# Fitting a nanobody to an MTH865 family protein

A methionine on a helix, with a flexible, oily side chain, sits at the centre of this site on an MTH865 family protein from Halorubellus. The binder is a nanobody, a single antibody domain whose binding loops are called CDR1, CDR2 and CDR3.

Target sequence: MPEDATKWSSVERDREAAERAVRQRLAVVLADVAFPVEDQLAVAAAVDAPHSQRVTVGDRRFTAMELAVRLEPYQDFPYESLDALVDDVVAGLREEELL

Starting binder sequence: EVQLVESGGGLVQAGDSLRLSCTASGRTSLIKFVAWFRQAPGKEREFVSVIYLKNGLTDYADSVRGRFSISADSAKNTVYLQMNSLKPEDTAVYYCAVIYSTRDVRLSDEDDYDHWGQGTQVTVSS

In silico complex, binder last:
């Protein structure tokens, strides 16, 4: 019956929408990062603009530094592209159960 | 066990610079973050600056950003707070504090800090 499939599809759509929102936000926050990027300090230098120093993930608000520290185990520098960096950020957020 | 000793405080005039030191001893390998907080008379203790010792990432309270600089010398187990362009509003007891964990910490929240120094007085006259 479609009600069970609809329920599972709705949960999966909600997760996909949340991930898309985070990816869109990260594209803004990381817009000034030059690639290849060699380490977290280089990322932090590009993100240190006043309007991009804070990130909301779900119901939690992080400073860029708090996120960088928490996600460090899931990153593998250098990154050649924004997509590669963001993929690892999102994977880390999932492992930390923030997404 | 960790011991923290602040030094470098004193009486200065507005516009002057001071450098505070926070020297750690004991099980210093436990330390992941070192921060400075300050408490002015009659006010709550407030966050000033923090450094992540692993890779040198830093952050600052808005009131000191651009004037203060935090740095570390791992060979001396010492963290510095360079304070430039001091104002009378910077008058406070300055404390260093440490966090042993990198997980789920709020770096500007004094309640997340595991150990504190005894403080050093900074007085900025107008």
């Amino acid at each position: 019956m479609p009600e069970d499939a609809t329920k599972w599809s709705s949960v999966e759509r909600d997760r996909e929408a949340a991930e898309r929102a985070v990816r869109q936000r990260l594209a803004v926050v990381l817009a000034d990062v030059a690639f290849p990027v060699e380490d977290q300090l280089a990322v932090a230098a590009a993100v240190d603009a006043p309007h991009s120093q804070r990130v909301t993930v779900g119901d939690r608000r992080f400073t860029a530094m708090e996120l960088a520290v928490r996600l460090e185990p899931y990153q593998d520098f250098p990154y050649e592209s924004l997509d590669a960096l963001v993929d690892d950020v999102v994977a880390g957020l999932r492992e930390e159960e923030l997404l | 066990e960790v011991q923290l000793v602040e030094s470098g405080g004193g009486l200065v005039q507005a516009g002057d610079s001071l450098r505070l030191s926070c020297t750690a001893s004991g099980r210093t390998s436990l330390i992941k973050f070192v921060a400075w907080f300050r408490q002015a008379p009659g006010k709550e203790r407030e966050f000033v600056s923090v450094i992540y010792l692993k890779n040198g990432l830093t952050d600052y309270a808005d009131s000191v950003r651009g004037r203060f600089s935090i740095s570390a010398d791992s060979a001396k187990n010492t963290v510095y707070l360079q304070m430039n362009s001091l104002k009378p509003e910077d008058t406070a007891v300055y404390y260093c504090a440490v966090i042993y964990s990198t997980r789920d910490v709020r770096l500007s929240d004094e309640d997340d800090y595991d150990h504190w120094g005894q403080g050093t007085q900074v007085t900025v006259s107008s």

Numbering runs sequentially along each chain rather than following an antibody scheme. All structures and binding outcomes here are computed, and none is measured in the lab. Each trial edits the binder and is compared with the working design, the best so far.

## Trial 1

Tyrosine 52 to arginine and leucine 57 to glycine in CDR2 join leucine 107 to arginine in CDR3. Tyr52 touches target Val69 and hydrogen-bonds to Glu72. Both leucines contact target Met65, with Leu57 also reaching Leu41 and Leu107 reaching Glu66. Do the edits strengthen or weaken the predicted complex?

Result: They weaken it. The model cannot place the variant reliably, plausibly because charge and a gap replace so much nonpolar contact.

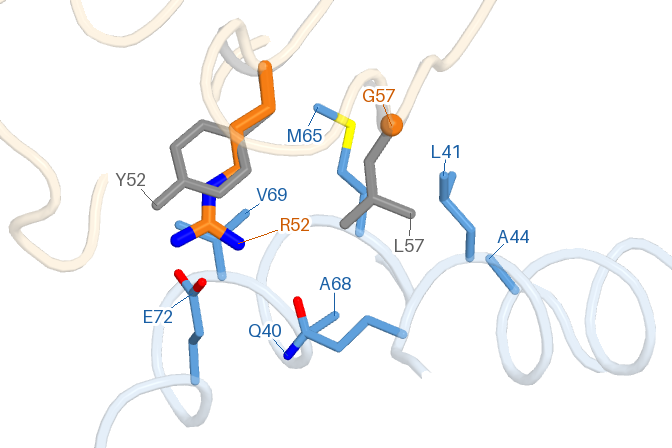
Tyrosine 52 to arginine and leucine 57 to glycine, overlaid on the earlier pose near target Leu41, Met65, Val69 and Glu72, with old side chains gray, new ones orange and target residues blue. The close-ups each come from a single predicted structure, whose polar contacts are dashed; the text goes by what most predictions agree on, which may be fewer bonds.

## Trial 2

The edits are tyrosine 52 to proline, valine 105 to alanine and leucine 107 to isoleucine. Tyr52 meets target Val69 and Glu72, Val105 grazes Glu66, and Leu107 lies against Met65 while its backbone hydrogen-bonds to Glu66. Is this a predicted upgrade?

Result: No, a downgrade, with no dependable binding geometry. Proline removes a ring and restricts the backbone, while isoleucine branches closer to the backbone than leucine. Either could spoil the fit.

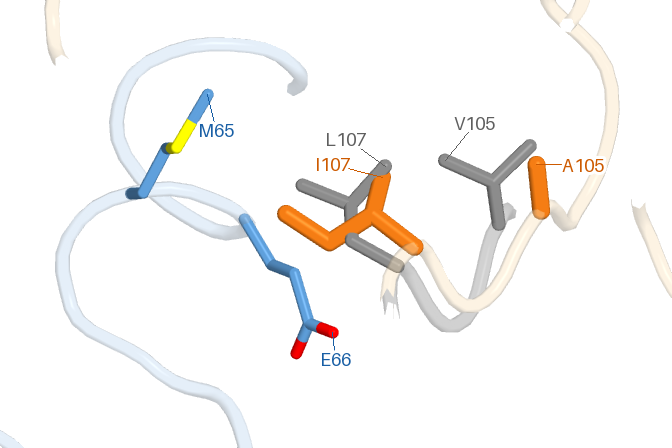
Leucine 107 to isoleucine and valine 105 to alanine, overlaid on the earlier pose beside target Met65 and Glu66.

## Trial 3

Tyrosine 52 to phenylalanine removes the hydroxyl from a residue that hydrogen-bonds to target Glu72. Arginine 106 to asparagine alters a CDR3 residue that only brushes target Glu66. What do they do to the strength of the modelled complex?

Result: They weaken it, leaving its arrangement uncertain. The missing hydroxyl may matter, but its effect cannot be separated from that of losing Arg106.

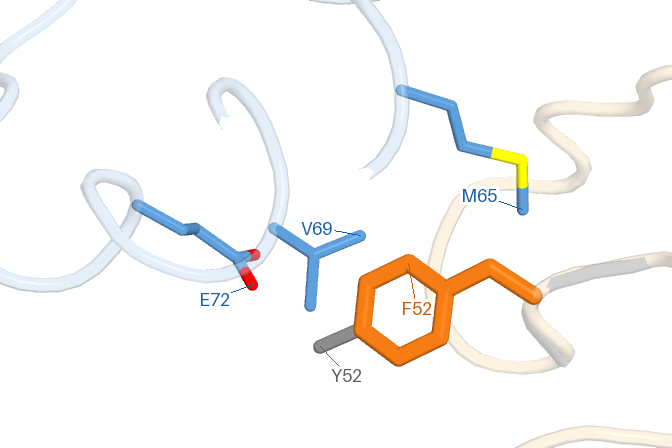
Tyrosine 52 to phenylalanine, overlaid on the earlier pose near target Met65, Val69 and Glu72.

## Trial 4

Serine 101 to asparagine and arginine 106 to glutamine both fall in CDR3. Ser101 has no steady target contact, and Arg106 skims target Glu66. Is predicted binding preserved?

Result: No, it is reduced, and the variant has no reliable placement. Such light contacts do not explain the loss.

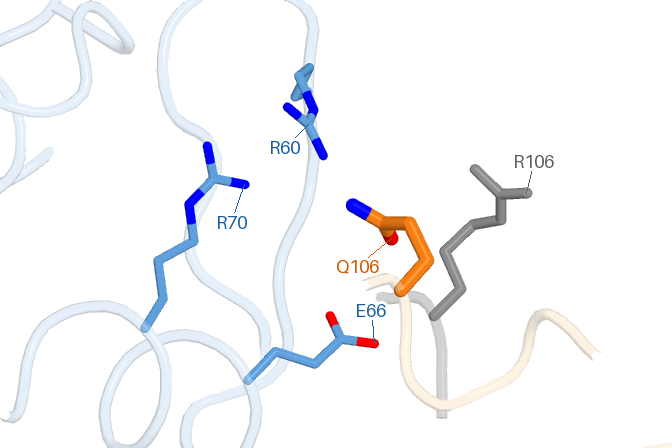
Arginine 106 to glutamine, with target Arg60, Glu66 and Arg70.

## Trial 5

CDR2 receives isoleucine 51 to leucine, lysine 54 to histidine and leucine 57 to lysine. Ile51 grazes target Met65, Lys54 forms a salt bridge (a pairing of opposite charges) with Glu72, and Leu57 rests on Leu41 and Met65. Would these edits help or hurt the predicted interaction?

Result: Hurt. No convincing pose emerges. Histidine, shorter and mostly neutral, probably substitutes poorly in the salt bridge, and Lys57 would bring charge to an oily patch.

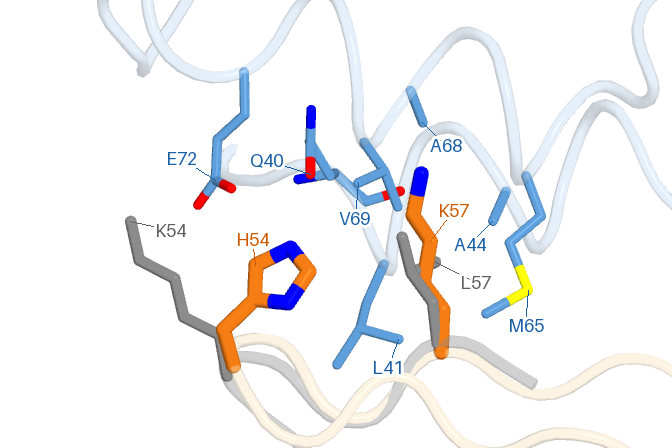
Leucine 57 to lysine and lysine 54 to histidine, overlaid on the earlier pose near target Leu41, Met65 and Glu72.

## Trial 6

Leucine 30 to arginine changes a CDR1 residue without steady target contact. Leucine 107 to phenylalanine changes one that touches target Met65 and Glu66. Does the pair strengthen or weaken the computed complex?

Result: It strengthens it, and both edits enter the working design. Phe107 keeps both neighbours but loses the backbone hydrogen bond to Glu66. Binder Tyr52, Leu57 and Arg106 gain packing against target Glu72, Gln40 and Phe62, respectively. The broad ring may cover Met65 better, though Arg30, still without steady contact, could help indirectly.

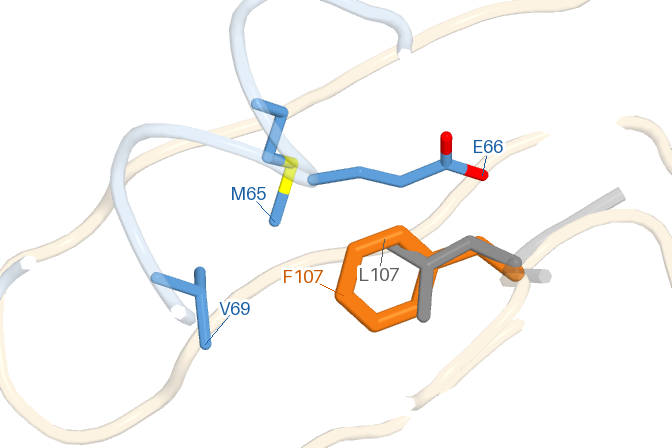
Leucine 107 to phenylalanine beside target Met65, Glu66 and Val69.

## Trial 7

Aspartate 59 to glutamate lengthens a CDR2 residue lying against target Met65. Arginine 106 to asparagine shortens one that now touches target Phe62. Is this an upgrade in the model?

Result: No, a large downgrade, without a trustworthy pose. Glutamate keeps the charge, so its extra length may be the trouble, or asparagine may suit the CDR3 loop poorly.

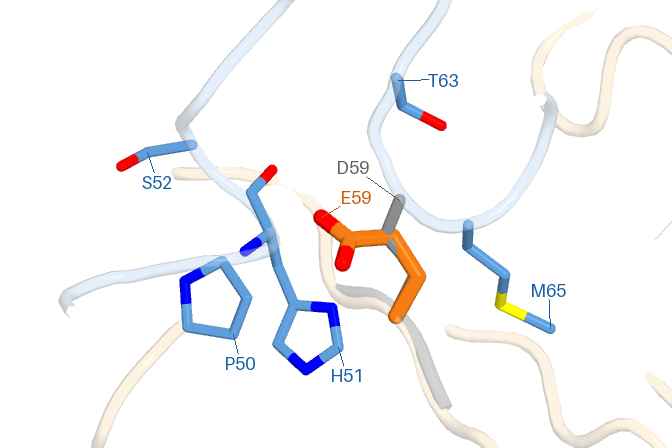
Aspartate 59 to glutamate, overlaid on the earlier pose near target His51, Thr63 and Met65.

## Trial 8

Glycine 56 to arginine and aspartate 59 to threonine both alter CDR2. Gly56 makes glancing contact with target Leu41, and Asp59 touches Met65. What happens to the predicted strength of the complex?

Result: It weakens sharply, and the binder's position becomes uncertain. Glycine permits turns that other residues resist, so arginine may distort the loop. Branched, neutral threonine may also be a poor stand-in for aspartate.

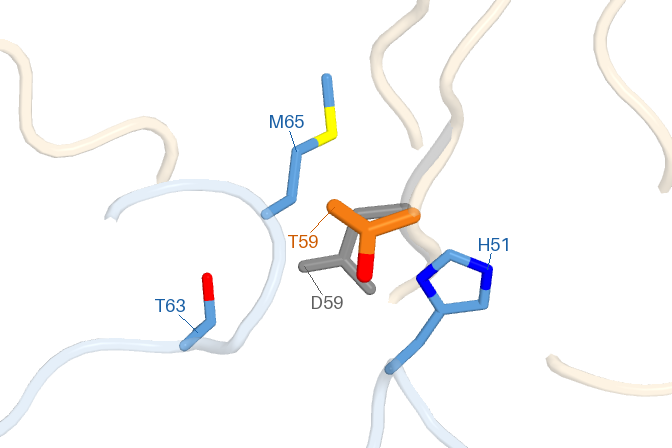
Aspartate 59 to threonine, overlaid on the earlier pose near target His51, Thr63 and Met65.

## Trial 9

Arginine 103 to serine changes a CDR3 residue with no steady target contact. Phenylalanine 107 to tyrosine adds a hydroxyl to the ring on target Met65 and Glu66. Is modelled binding preserved?

Result: Yes, essentially preserved, and the working design stays as it is. Tyr107 keeps its packing and hydrogen-bonds to target Thr63, while binder Phe47 reaches target His51. However, binder Tyr52 and Asp59 stop packing against target Glu72 and Met65, respectively. Gains and losses may cancel.

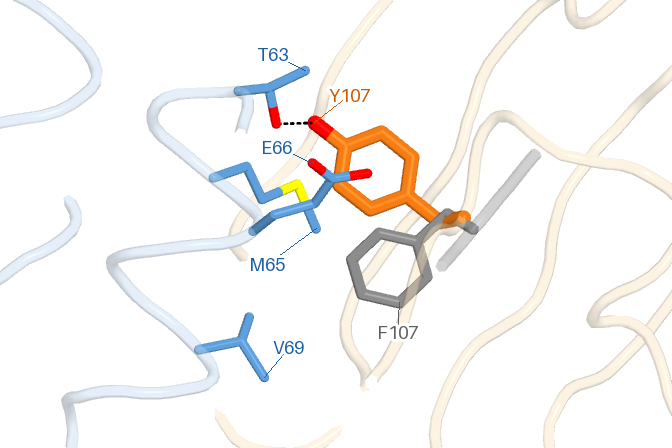
Phenylalanine 107 to tyrosine, with target Thr63, Met65, Glu66 and Val69.

## Trial 10

Aspartate 59 to threonine comes with phenylalanine 107 to proline. Both original residues contact target Met65, and Phe107 also touches Glu66. Would this help or hurt the expected interaction?

Result: Hurt, badly, with no reliable pose. Proline lacks both the broad aromatic surface and a backbone NH, but Thr59 also appears in trial 8 and may share the blame.

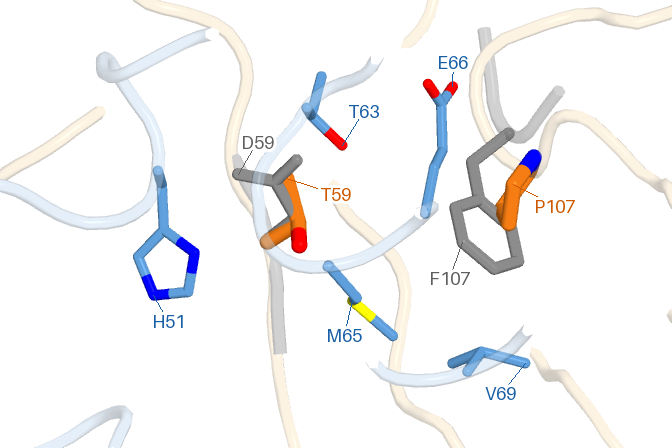
Aspartate 59 to threonine and phenylalanine 107 to proline, overlaid on the earlier pose near target His51, Met65 and Glu66.

## Trial 11

The edits are phenylalanine 33 to histidine in CDR1 and leucine 57 to phenylalanine. Phe33 lies against target Met65 and Val69, and Leu57 against Gln40 and Leu41. Do they strengthen or weaken the predicted complex?

Result: They weaken it greatly, and the model settles on no clear arrangement. Histidine may be too polar for its surroundings, or a rigid ring too bulky at position 57.

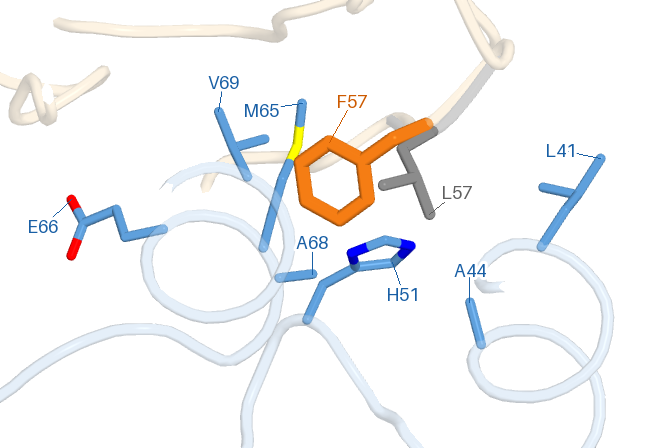
Leucine 57 to phenylalanine, overlaid on the earlier pose near target Leu41, Met65 and Ala68.

## Trial 12

Asparagine 55 to glycine removes a side chain from a residue hydrogen-bonded to target Gln40. Aspartate 104 to glutamate lengthens the salt-bridge partner of target Arg70. Is this a predicted upgrade?

Result: No, a steep downgrade, with the pose in doubt. Polar contacts depend on distance and angle, so these edits may disturb anchors in both CDR2 and CDR3.

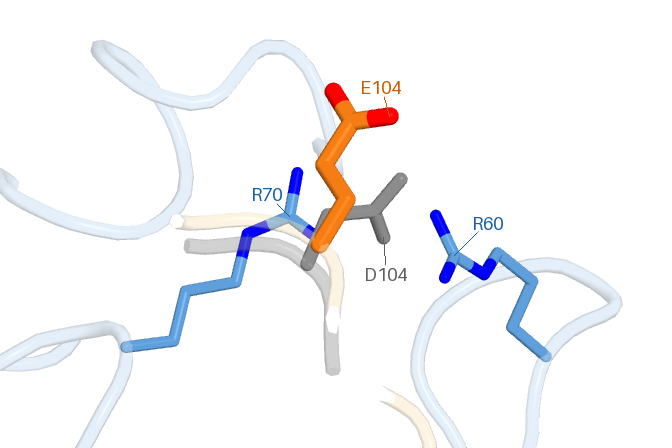
Aspartate 104 to glutamate, overlaid on the earlier pose beside target Arg60 and Arg70.

## Trial 13

Leucine 57 to aspartate accompanies valine 105 to lysine. Leu57 touches target Gln40 and Leu41, while Val105 brushes Glu66. What do they do to the computed strength of the complex?

Result: They weaken it considerably, and no credible pose remains. Burying aspartate against target Leu41 would probably be costly, and any attraction between Lys105 and target Glu66 seems not to compensate.

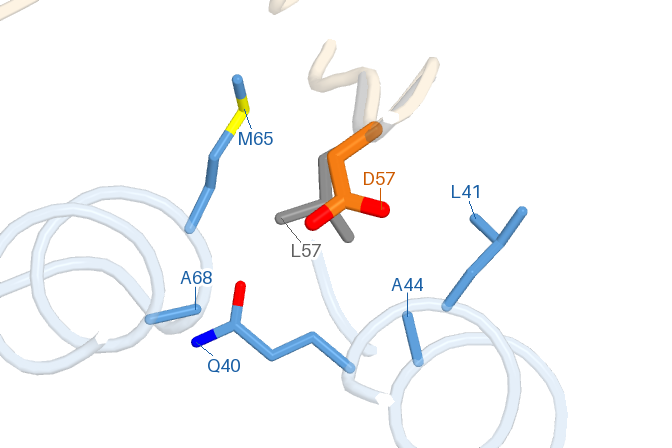
Leucine 57 to aspartate, overlaid on the earlier pose near target Gln40, Leu41 and Met65.

## Trial 14

Serine 101 to asparagine and arginine 106 to glutamine return, now in a design containing Arg30 and Phe107. Ser101 still lacks steady target contact, while Arg106 rests on target Phe62. Is predicted binding preserved?

Result: Preserved and improved, so both edits are kept. Asn101 makes no steady contact and Gln106 only grazes target Glu66. Yet Phe107 gains a backbone hydrogen bond to Glu66, and binder Phe47 and Asp62 contact target His51 and Ser52, respectively. The benefit seems indirect and, given trial 4, dependent on the surrounding sequence.

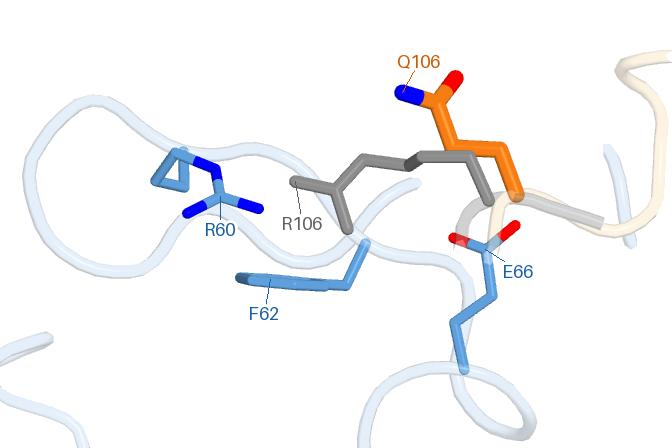
Arginine 106 to glutamine, with target Arg60, Phe62 and Glu66.

## Trial 15

Phenylalanine 33 to leucine, threonine 58 to tryptophan and aspartate 114 to asparagine span all three loops. Phe33 touches target Met65 and Val69, Thr58 skims Met65, and Asp114 has no steady contact. Would they help or hurt the modelled interaction?

Result: Help, and all three join the working design. Trp58 lies against target Ala44 and Ala45, whose small side chains likely leave room for its rings. Leu33 only grazes Met65, but binder Leu57 gains target Met65 and Ala68, and Thr102 gains Val69. Asn114 has no steady contact, and the hydrogen bonds from binder Tyr52 and Asp62 disappear. Wider nonpolar packing may outweigh those losses, though no edit is isolated.

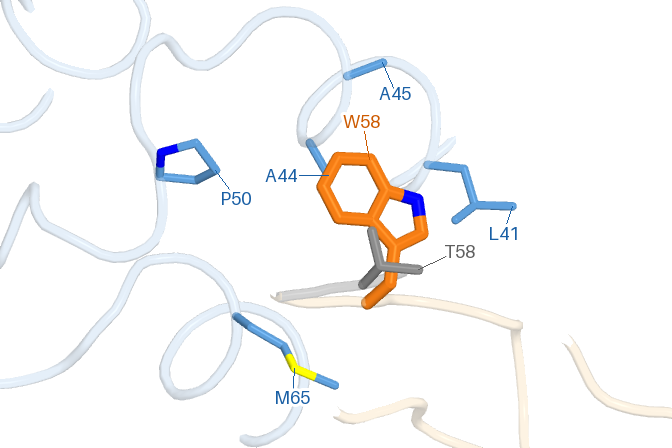
Threonine 58 to tryptophan, with target Leu41, Ala44, Ala45 and Met65.

## Trial 16

Lysine 54 to glutamate reverses the charge of the salt-bridge partner of target Glu72. Valine 105 to isoleucine enlarges a residue that brushes target Glu66. Do they strengthen or weaken the predicted complex?

Result: They weaken it greatly. Glu54 hardly contacts Glu72, Ile105 still just brushes Glu66, and binder Asp59 loses a hydrogen bond to target His51. Repulsion replacing the salt bridge is the likeliest cause.

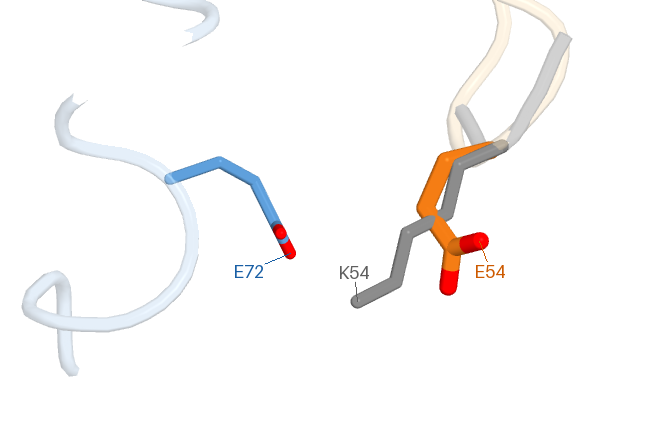
Lysine 54 to glutamate beside target Glu72.

## The final design

The best design comes from trial 15 and also carries the edits from trials 6 and 14. Its predicted binding is far better than the starting design's, and its interface is modelled with confidence.

Final binder sequence: EVQLVESGGGLVQAGDSLRLSCTASGRTSRIKLVAWFRQAPGKEREFVSVIYLKNGLWDYADSVRGRFSISADSAKNTVYLQMNSLKPEDTAVYYCAVIYNTRDVQFSDEDDYNHWGQGTQVTVSS

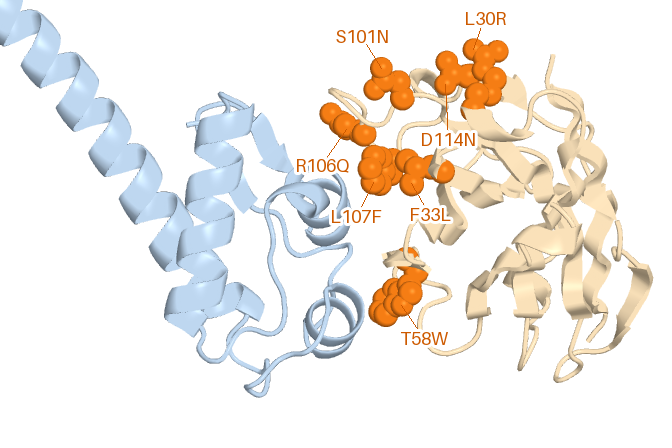
The whole final complex, with the target pale blue, the binder pale orange and side chains that differ from the start as orange spheres.

## What this target wants

The predictions favor nonpolar cover over target Leu41, Ala44, Ala45, Met65, Ala68 and Val69. The binder supplies it with Val50, Tyr52, Leu57, Trp58 and an aromatic ring at 107, where phenylalanine and tyrosine appear comparable.

Around that patch, they favor matched polar partners: binder Lys54 for target Glu72, Asn55 for Gln40, Asp59 for His51, and Asp104 for Arg60 and Arg70. Binder Arg103 also pairs with target Glu96, though it sits near the like-charged Arg70.

They disfavor charge at binder positions 57 and 107, an acid at 54, proline at 52 or 107, and even mild substitutions at 52, 57, 59 and 104. Since edits always come in groups, these preferences remain inferences, and an edit disfavored in one design may be favored in another.